Q: What is the target, and where does the binder sit?

A: It is a helix-turn-helix transcriptional regulator from a Chloroflexota bacterium, possibly just one domain of it. The site combines an exposed strand with a largely hydrophobic helical surface and nearby loops. All structures here are computed, and every effect on binding is a prediction drawn from them.

Q: The target sequence is: MPSSRPESGTPIAIPPGVALVPEDFREKLEVIKRLTGLSWEGLATAMGVDSRQLWRWRKRGGEPGAGAMLALARISLRVPGGLALLLDEDVIVILGNREVNT

The starting minibinder, 83 residues long, is: SDEEMERVRRELAAAGVTATRRRGPNGPEYEFVPVRRDENGNEFSITLILRSLRAALRYAPLLAQLLREMAAGKVEPANVIRQ

This is the structural model for those sequences.
């Protein structure tokens, strides 16, 4: 155990369900839908989820799986401020030339 | 803490993303850059920055995947800072 020993192949340090779902997911889902201009059916299609499952999240809450969160995050990136809203964190994306020699 | 940041760094490196902590104008910043970039480093162009260690720890796998997809041109972010 040469270092503090989470191995690259077995990372147990990231609890997937808790780490991936914001507390106000339902409200964020509605705001992101509005920002995208998509219909609810269009959003479900873009996320790759059944529209009935999306309706349940809208009305009853619950926790999406990691794949649905990733799909929603991709959509949120495509609207201004969407990812920061989804994650409740300042997220800055920089596009440009960088020296990334390391 | 430094131990937590090192854990993030190792997890992200296994996913092909370099993570560093630096001091920014509004406190610490956690910078994520995909490792797969052109050989010169001069054309590589996408970086994610967070200001919360909690967010970096919580969302590291999600952010790593998003960053890789943006670098591959599969997702185009709408609101970026150009440098």
């Amino acid at each position: 155990m040469p270092s503090s020993r989470p191995e690259s192949g077995t990372p147990i340090a990231i609890p997937p369900g808790v780490a991936l779902v914001p507390e106000d997911f339902r409200e964020k889902l509605e705001v992101i839908k509005r920002l995208t201009g998509l219909s609810w059916e269009g959003l479900a299609t873009a996320m790759g989820v059944d529209s009935r499952q999306l309706w349940r999240w809208r009305k009853r809450g619950g926790e999406p799986g990691a794949g649905a969160m990733l799909a929603l995050a991709r959509i949120s990136l495509r609207v201004p401020g969407g990812l920061a809203l989804l994650l409740d964190e300042d997220v800055i994306v920089i596009l440009g030339n960088r020296e990334v020699n390391t | 803490s430094d131990e937590e940041m090192e854990r993030v760094r190792r997890e992200l490196a296994a996913a092909g993303v370099t993570a560093t902590r630096r001091r920014g104008p509004n406190g610490p910043e956690y910078e994520f850059v995909p490792v797969r970039r052109d050989e010169n480093g001069n054309e590589f162009s996408i970086t994610l920055i967070l200001r919360s260690l909690r967010a970096a720890l919580r969302y590291a796998p999600l952010l790593a995947q998003l960053l890789r997809e943006m670098a591959a041109g599969k997702v185009e972010p709408a609101n970026v800072i150009r440098q």

How do they meet?

A: Binder strands 3 and 4 pair with target residues 92–96, while binder helix 2 lies against the target's helices. Mutations always refer to the binder, and each variant is compared with its parent, the best design so far.

Q: What does Y59→M + V80→Y do? Y59 in helix 2 touches target L20 and L87, and loop residue V80 touches target V93 and L95.

A: Computed binding goes down, and no reliable pose emerges. Losing the ring at 59 or crowding the strand at 80 could each be responsible.

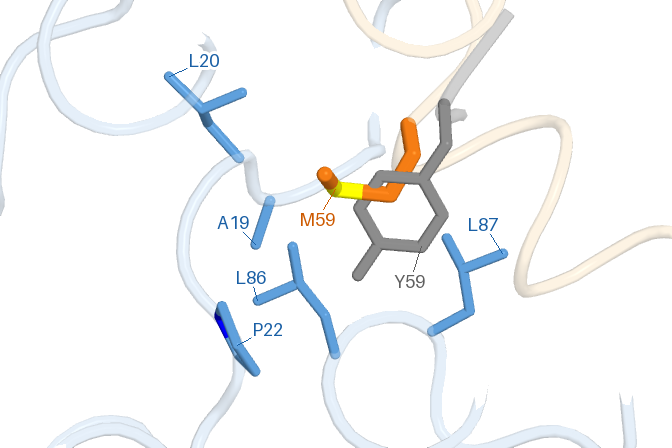
Y59→M near target L20 and L87, with the old side chain gray, the new one orange and target residues blue. Throughout, dashed lines are the polar contacts of just the one model drawn; the description keeps to bonds found in a majority of the models.

Q: What about N42→R + L48→Q + Q83→H? In strand 3, N42 has no steady contact and L48 touches target V93. Q83 in strand 4 rests on target I94 and hydrogen-bonds to the target L95 backbone.

A: The calculation disfavors it. The pose shifts, Q48 moves to target V91, H83 only grazes the strand, and R42 stays free. Polar glutamine may suit this hydrophobic strand less well than leucine.

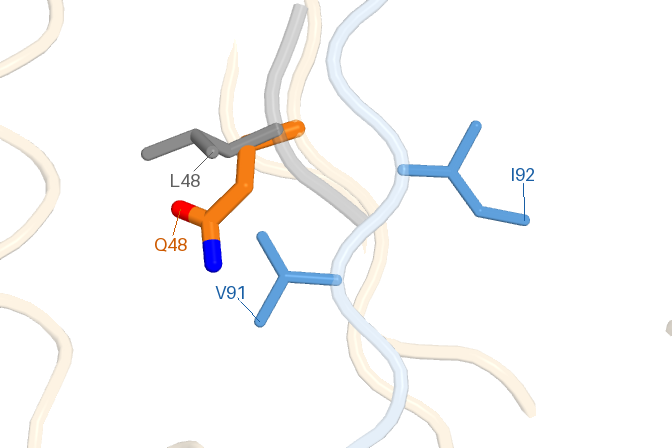
L48→Q beside target V91 and I92.

Q: And F44→W + Y59→L? F44 in strand 3 brushes target G96, N97 and R98, while Y59 lies on target L20 and L87.

A: The pair is predicted to be harmful. The pose is too uncertain to read, though this again removes the ring at 59.

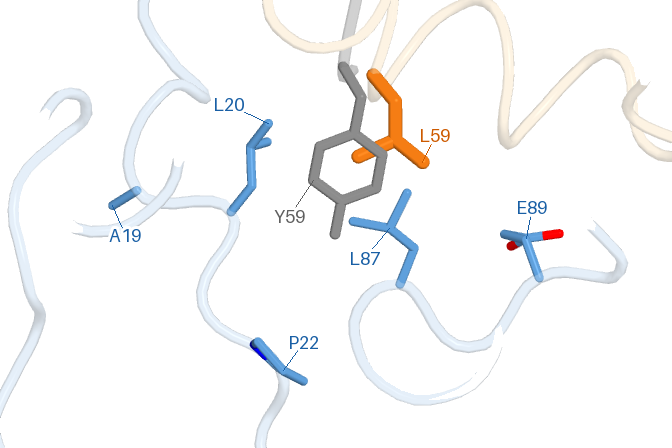
Y59→L near target L20, P22 and L87.

Q: How does E31→N + L66→V + E69→R fare? E31 in strand 2 has no steady contact. In helix 2, L66 nestles among target L70, A73, R74, L77 and L83, and E69 forms a salt bridge with target R74.

A: Computed binding drops sharply, with no dependable pose. Valine probably underfills the pocket, and arginine would put like charges face to face.

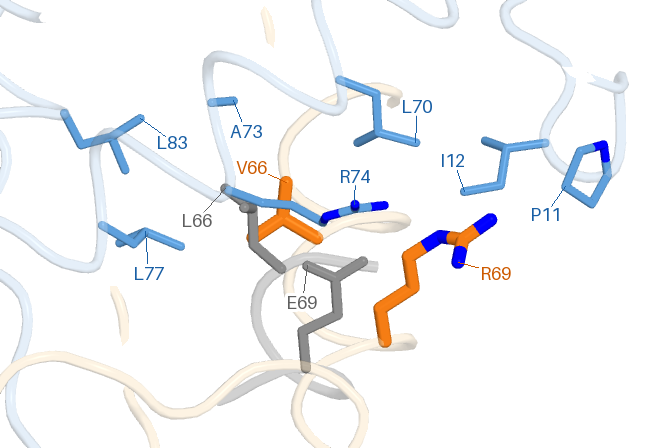
L66→V and E69→R near target L70, R74 and L77.

Q: Take I49→Q + E69→T + R82→Q. I49 in strand 3 pairs with the target I92 backbone and touches target I94. E69 has its salt bridge, and R82 in strand 4 grazes target L95.

A: This is strongly disfavored, and the binder finds no clear placement. Giving up both a hydrophobic contact and a charge pair is a plausible cause.

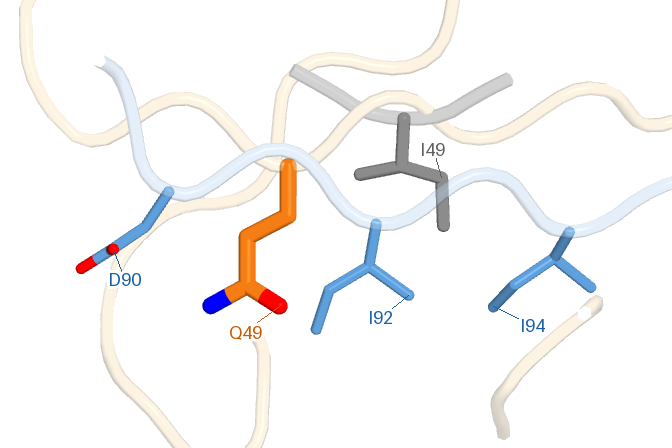
I49→Q beside target D90, I92 and I94.

Q: What happens with A15→Q + A55→K? A15 in helix 1 has no steady contact, and A55 in helix 2 touches target E89.

A: It is predicted to be helpful and becomes the parent. K55 still touches target E89 and adds hydrogen bonds to the backbone of target L87 and D88. Binder L50, R51 and S52 also engage target E89, while Q15 merely brushes target A13. A long, positive side chain suits this acidic loop, so lysine is the likelier contributor, though it is not tested alone.

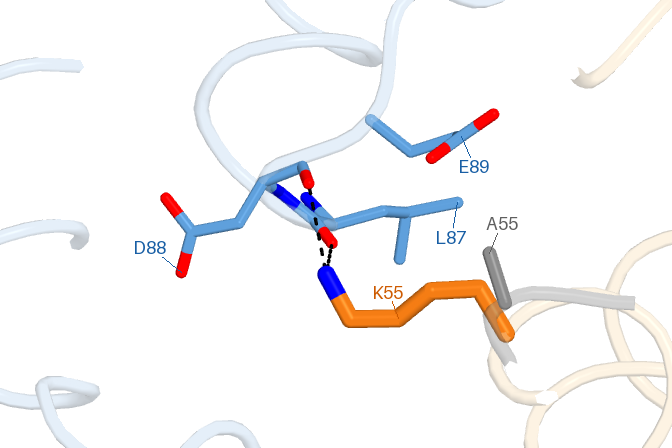
A55→K beside target L87, D88 and E89.

Q: What of P77→M + V80→F, in the loop after helix 2? P77 touches target L77 and V93, and V80 touches target V93 and L95.

A: Computed binding falls a long way. M77 reaches target L77 and L95, but F80 has no steady contact, and binder L62, E69 and A78 each lose one. The loop may need proline's rigidity, a compact residue at 80, or both.

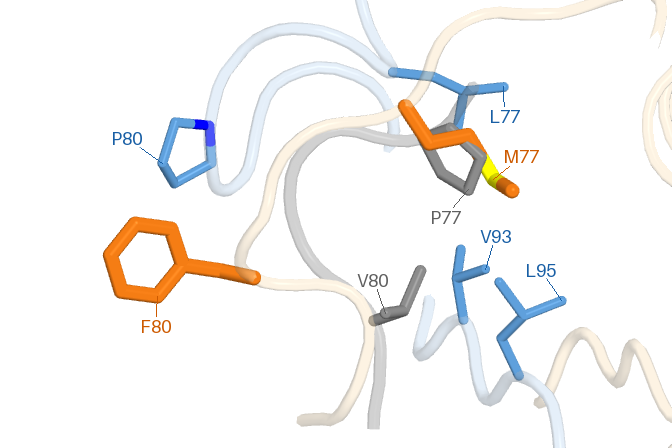
P77→M and V80→F near target L77, V93 and L95.

Q: Consider R58→H + I81→A. In this parent, R58 in helix 2 hydrogen-bonds to the backbone of target A19 and V21 and forms a salt bridge with target E23. I81 in strand 4 touches target I92 and pairs with target V93 and L95.

A: The prediction is that this is harmful. Both new residues barely reach the target, and binder Q83 loses its hold too. Histidine lacks arginine's reach, and alanine, a poorer strand former, may loosen strand 4.

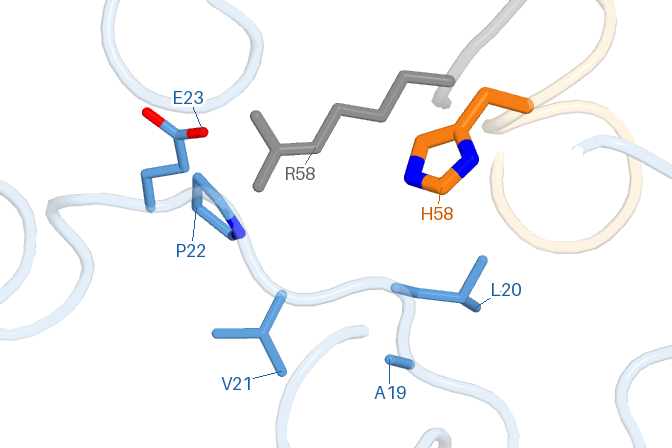
R58→H near target A19, V21 and E23.

Q: And A78→W + I81→G? Loop residue A78 bonds to the target L77 backbone and touches target R78, V79 and P80. I81 pairs with the target strand as before.

A: Computed binding goes down. W78 keeps the same partners, while G81 has no steady contact and binder Q83 again lets go. That repeat suggests isoleucine helps hold strand 4 in place.

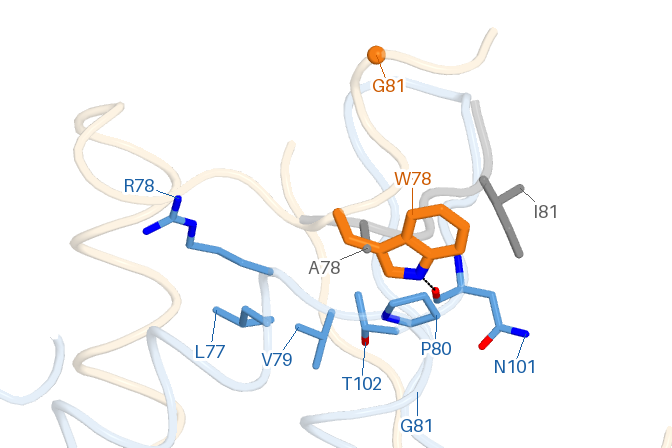
A78→W and I81→G, with target L77, R78, V79 and P80.

Q: How about L66→F + R82→N? L66 sits among target L70, A73, R74 and L83, and R82 grazes target L95.

A: These are predicted to be very harmful, leaving no trustworthy pose. With valine also disfavored at 66, the pocket may fit leucine's shape closely. Both variants carry other mutations, however.

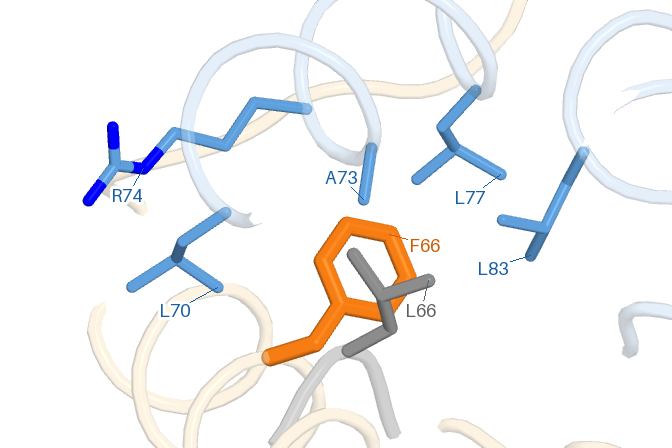
L66→F among target L70, A73, R74, L77 and L83.

Q: What does E3→A + V75→I do? E3 in helix 1 has no steady contact, and loop residue V75 touches target R74 and L77.

A: The calculation favors it, and both mutations carry forward. A3 stays free and I75 keeps the same partners. Binder M70 and V80 gain strand contacts, while binder E69 and P77 each lose a contact. Isoleucine's extra carbon may fill the space better, but the contacts don't settle the cause.

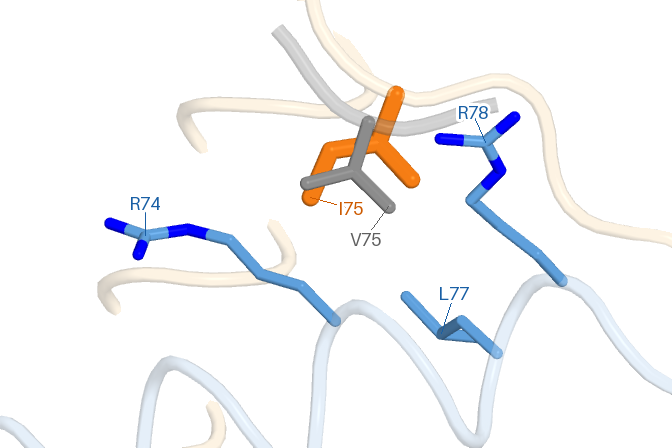
V75→I beside target R74, L77 and R78.

Q: And R37→Y + Y59→L? R37 in strand 2 has no steady contact, and Y59 still touches target L20 and L87.

A: Computed binding goes down steeply. Y37 stays free and L59 keeps both partners, but binder I49, L50 and R58 each lose an interaction. Tyrosine's larger surface may help seat helix 2, which fits every replacement at 59, though none is isolated.

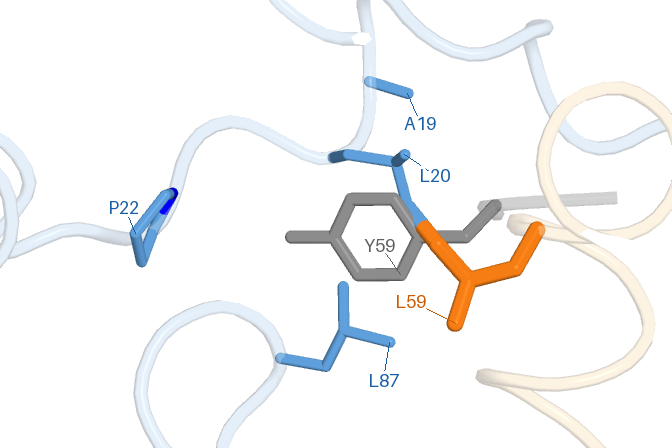
Y59→L near target A19, L20 and L87.

Q: What about I49→Y + L62→V? I49 pairs with target I92 and touches target I94. L62 in helix 2 lies on target L70 and A73.

A: It is heavily disfavored. Y49 loses the backbone pairing and only skims target D90, while V62 touches target M69 instead. The ring may disturb the paired strands, and valine may be too short.

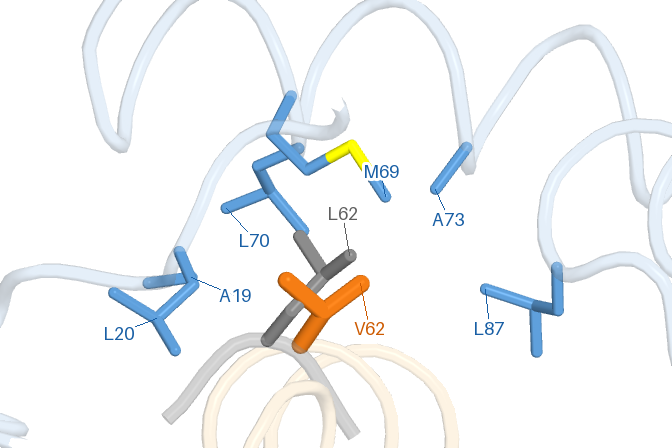
L62→V near target M69, L70 and A73.

Q: How does I46→L + L48→I fare? In strand 3, I46 touches target L95 and L48 touches target V93.

A: The swap is predicted to be very harmful. L46 keeps its partner, but I48 hardly meets the strand, and binder I49 and K55 lose contacts. Since these residues are isomers, where the side chain branches probably matters.

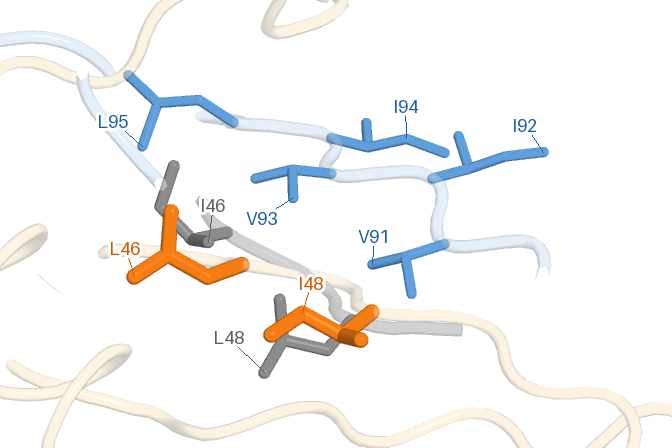
I46→L and L48→I along target V91 to L95.

Q: What happens with R21→M + P34→A + I46→V? R21 in strand 1 and P34 in strand 2 have no steady contact, and I46 touches target L95.

A: Computed binding goes up, making this the parent. V46 keeps target L95, while M21 and A34 remain free. Binder N42 now bonds to the target V100 backbone, and binder E43 gains a backbone bond and a salt bridge with target R98, although binder S45, I49 and L66 each lose a contact. Valine's fit or the removal of proline from strand 2 might let the pairing extend, but no single mutation can take the credit.

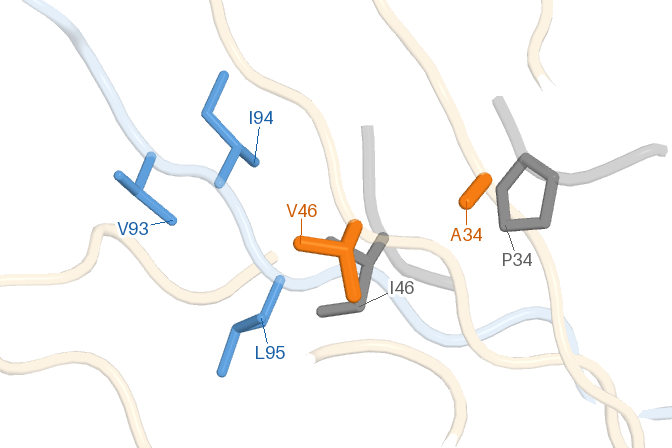
I46→V and P34→A, with target V93, I94 and L95.

Q: And L50→R + L62→G? L50 in strand 3 touches target E89 and V91, and L62 touches target M69, L70 and A73.

A: The calculation strongly disfavors it. R50 gains a salt bridge with target E89 but leaves target V91, and G62 barely meets the target. Glycine removes a hydrophobic side chain and tends to weaken helices, which may outweigh the new charge pair.

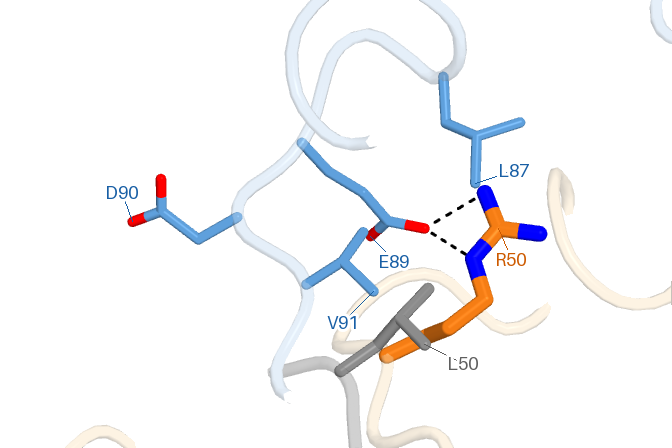
L50→R near target L87, E89 and V91.

Q: Which design comes out best overall?

A: The one carrying E3→A + A15→Q + R21→M + P34→A + I46→V + A55→K + V75→I. Its predicted binding is far better than the start's, and its interface is modeled with confidence. Its sequence is: SDAEMERVRRELAAQGVTATMRRGPNGPEYEFVAVRRDENGNEFSVTLILRSLRKALRYAPLLAQLLREMAAGKIEPANVIRQ

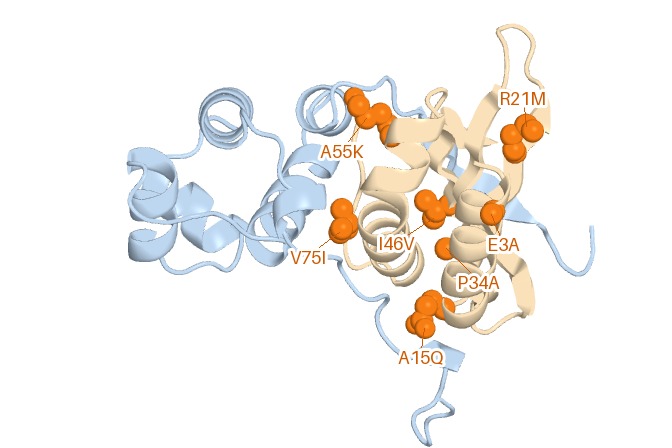
The final complex, with the target pale blue, the binder pale orange and side chains that differ from the start as orange spheres.

Q: What does this target want from a binder?

A: The predictions favor backbone pairing along the target strand, through binder E43, S45, T47 and I49 on one side and I81 and Q83 on the other. They favor aliphatic side chains there, namely binder V46, L48, I49, L50, V80 and I81. Against the target helices, they favor tyrosine at binder 59, leucines at 62 and 66, and isoleucine at 75. At the rim, the best design sets binder K55 by the acidic loop, R58 by target A19, and glutamates at 43 and 69 opposite target R98 and R74.

Because the mutations come in groups, the cautions are inferences. The predictions argue against aromatics at binder 49, 66 or 80, glutamine at 48 or 49, and isoleucine at 48. They also disfavor shrinking 58, 59, 62, 66 or 81, or giving up the negative charge at 69.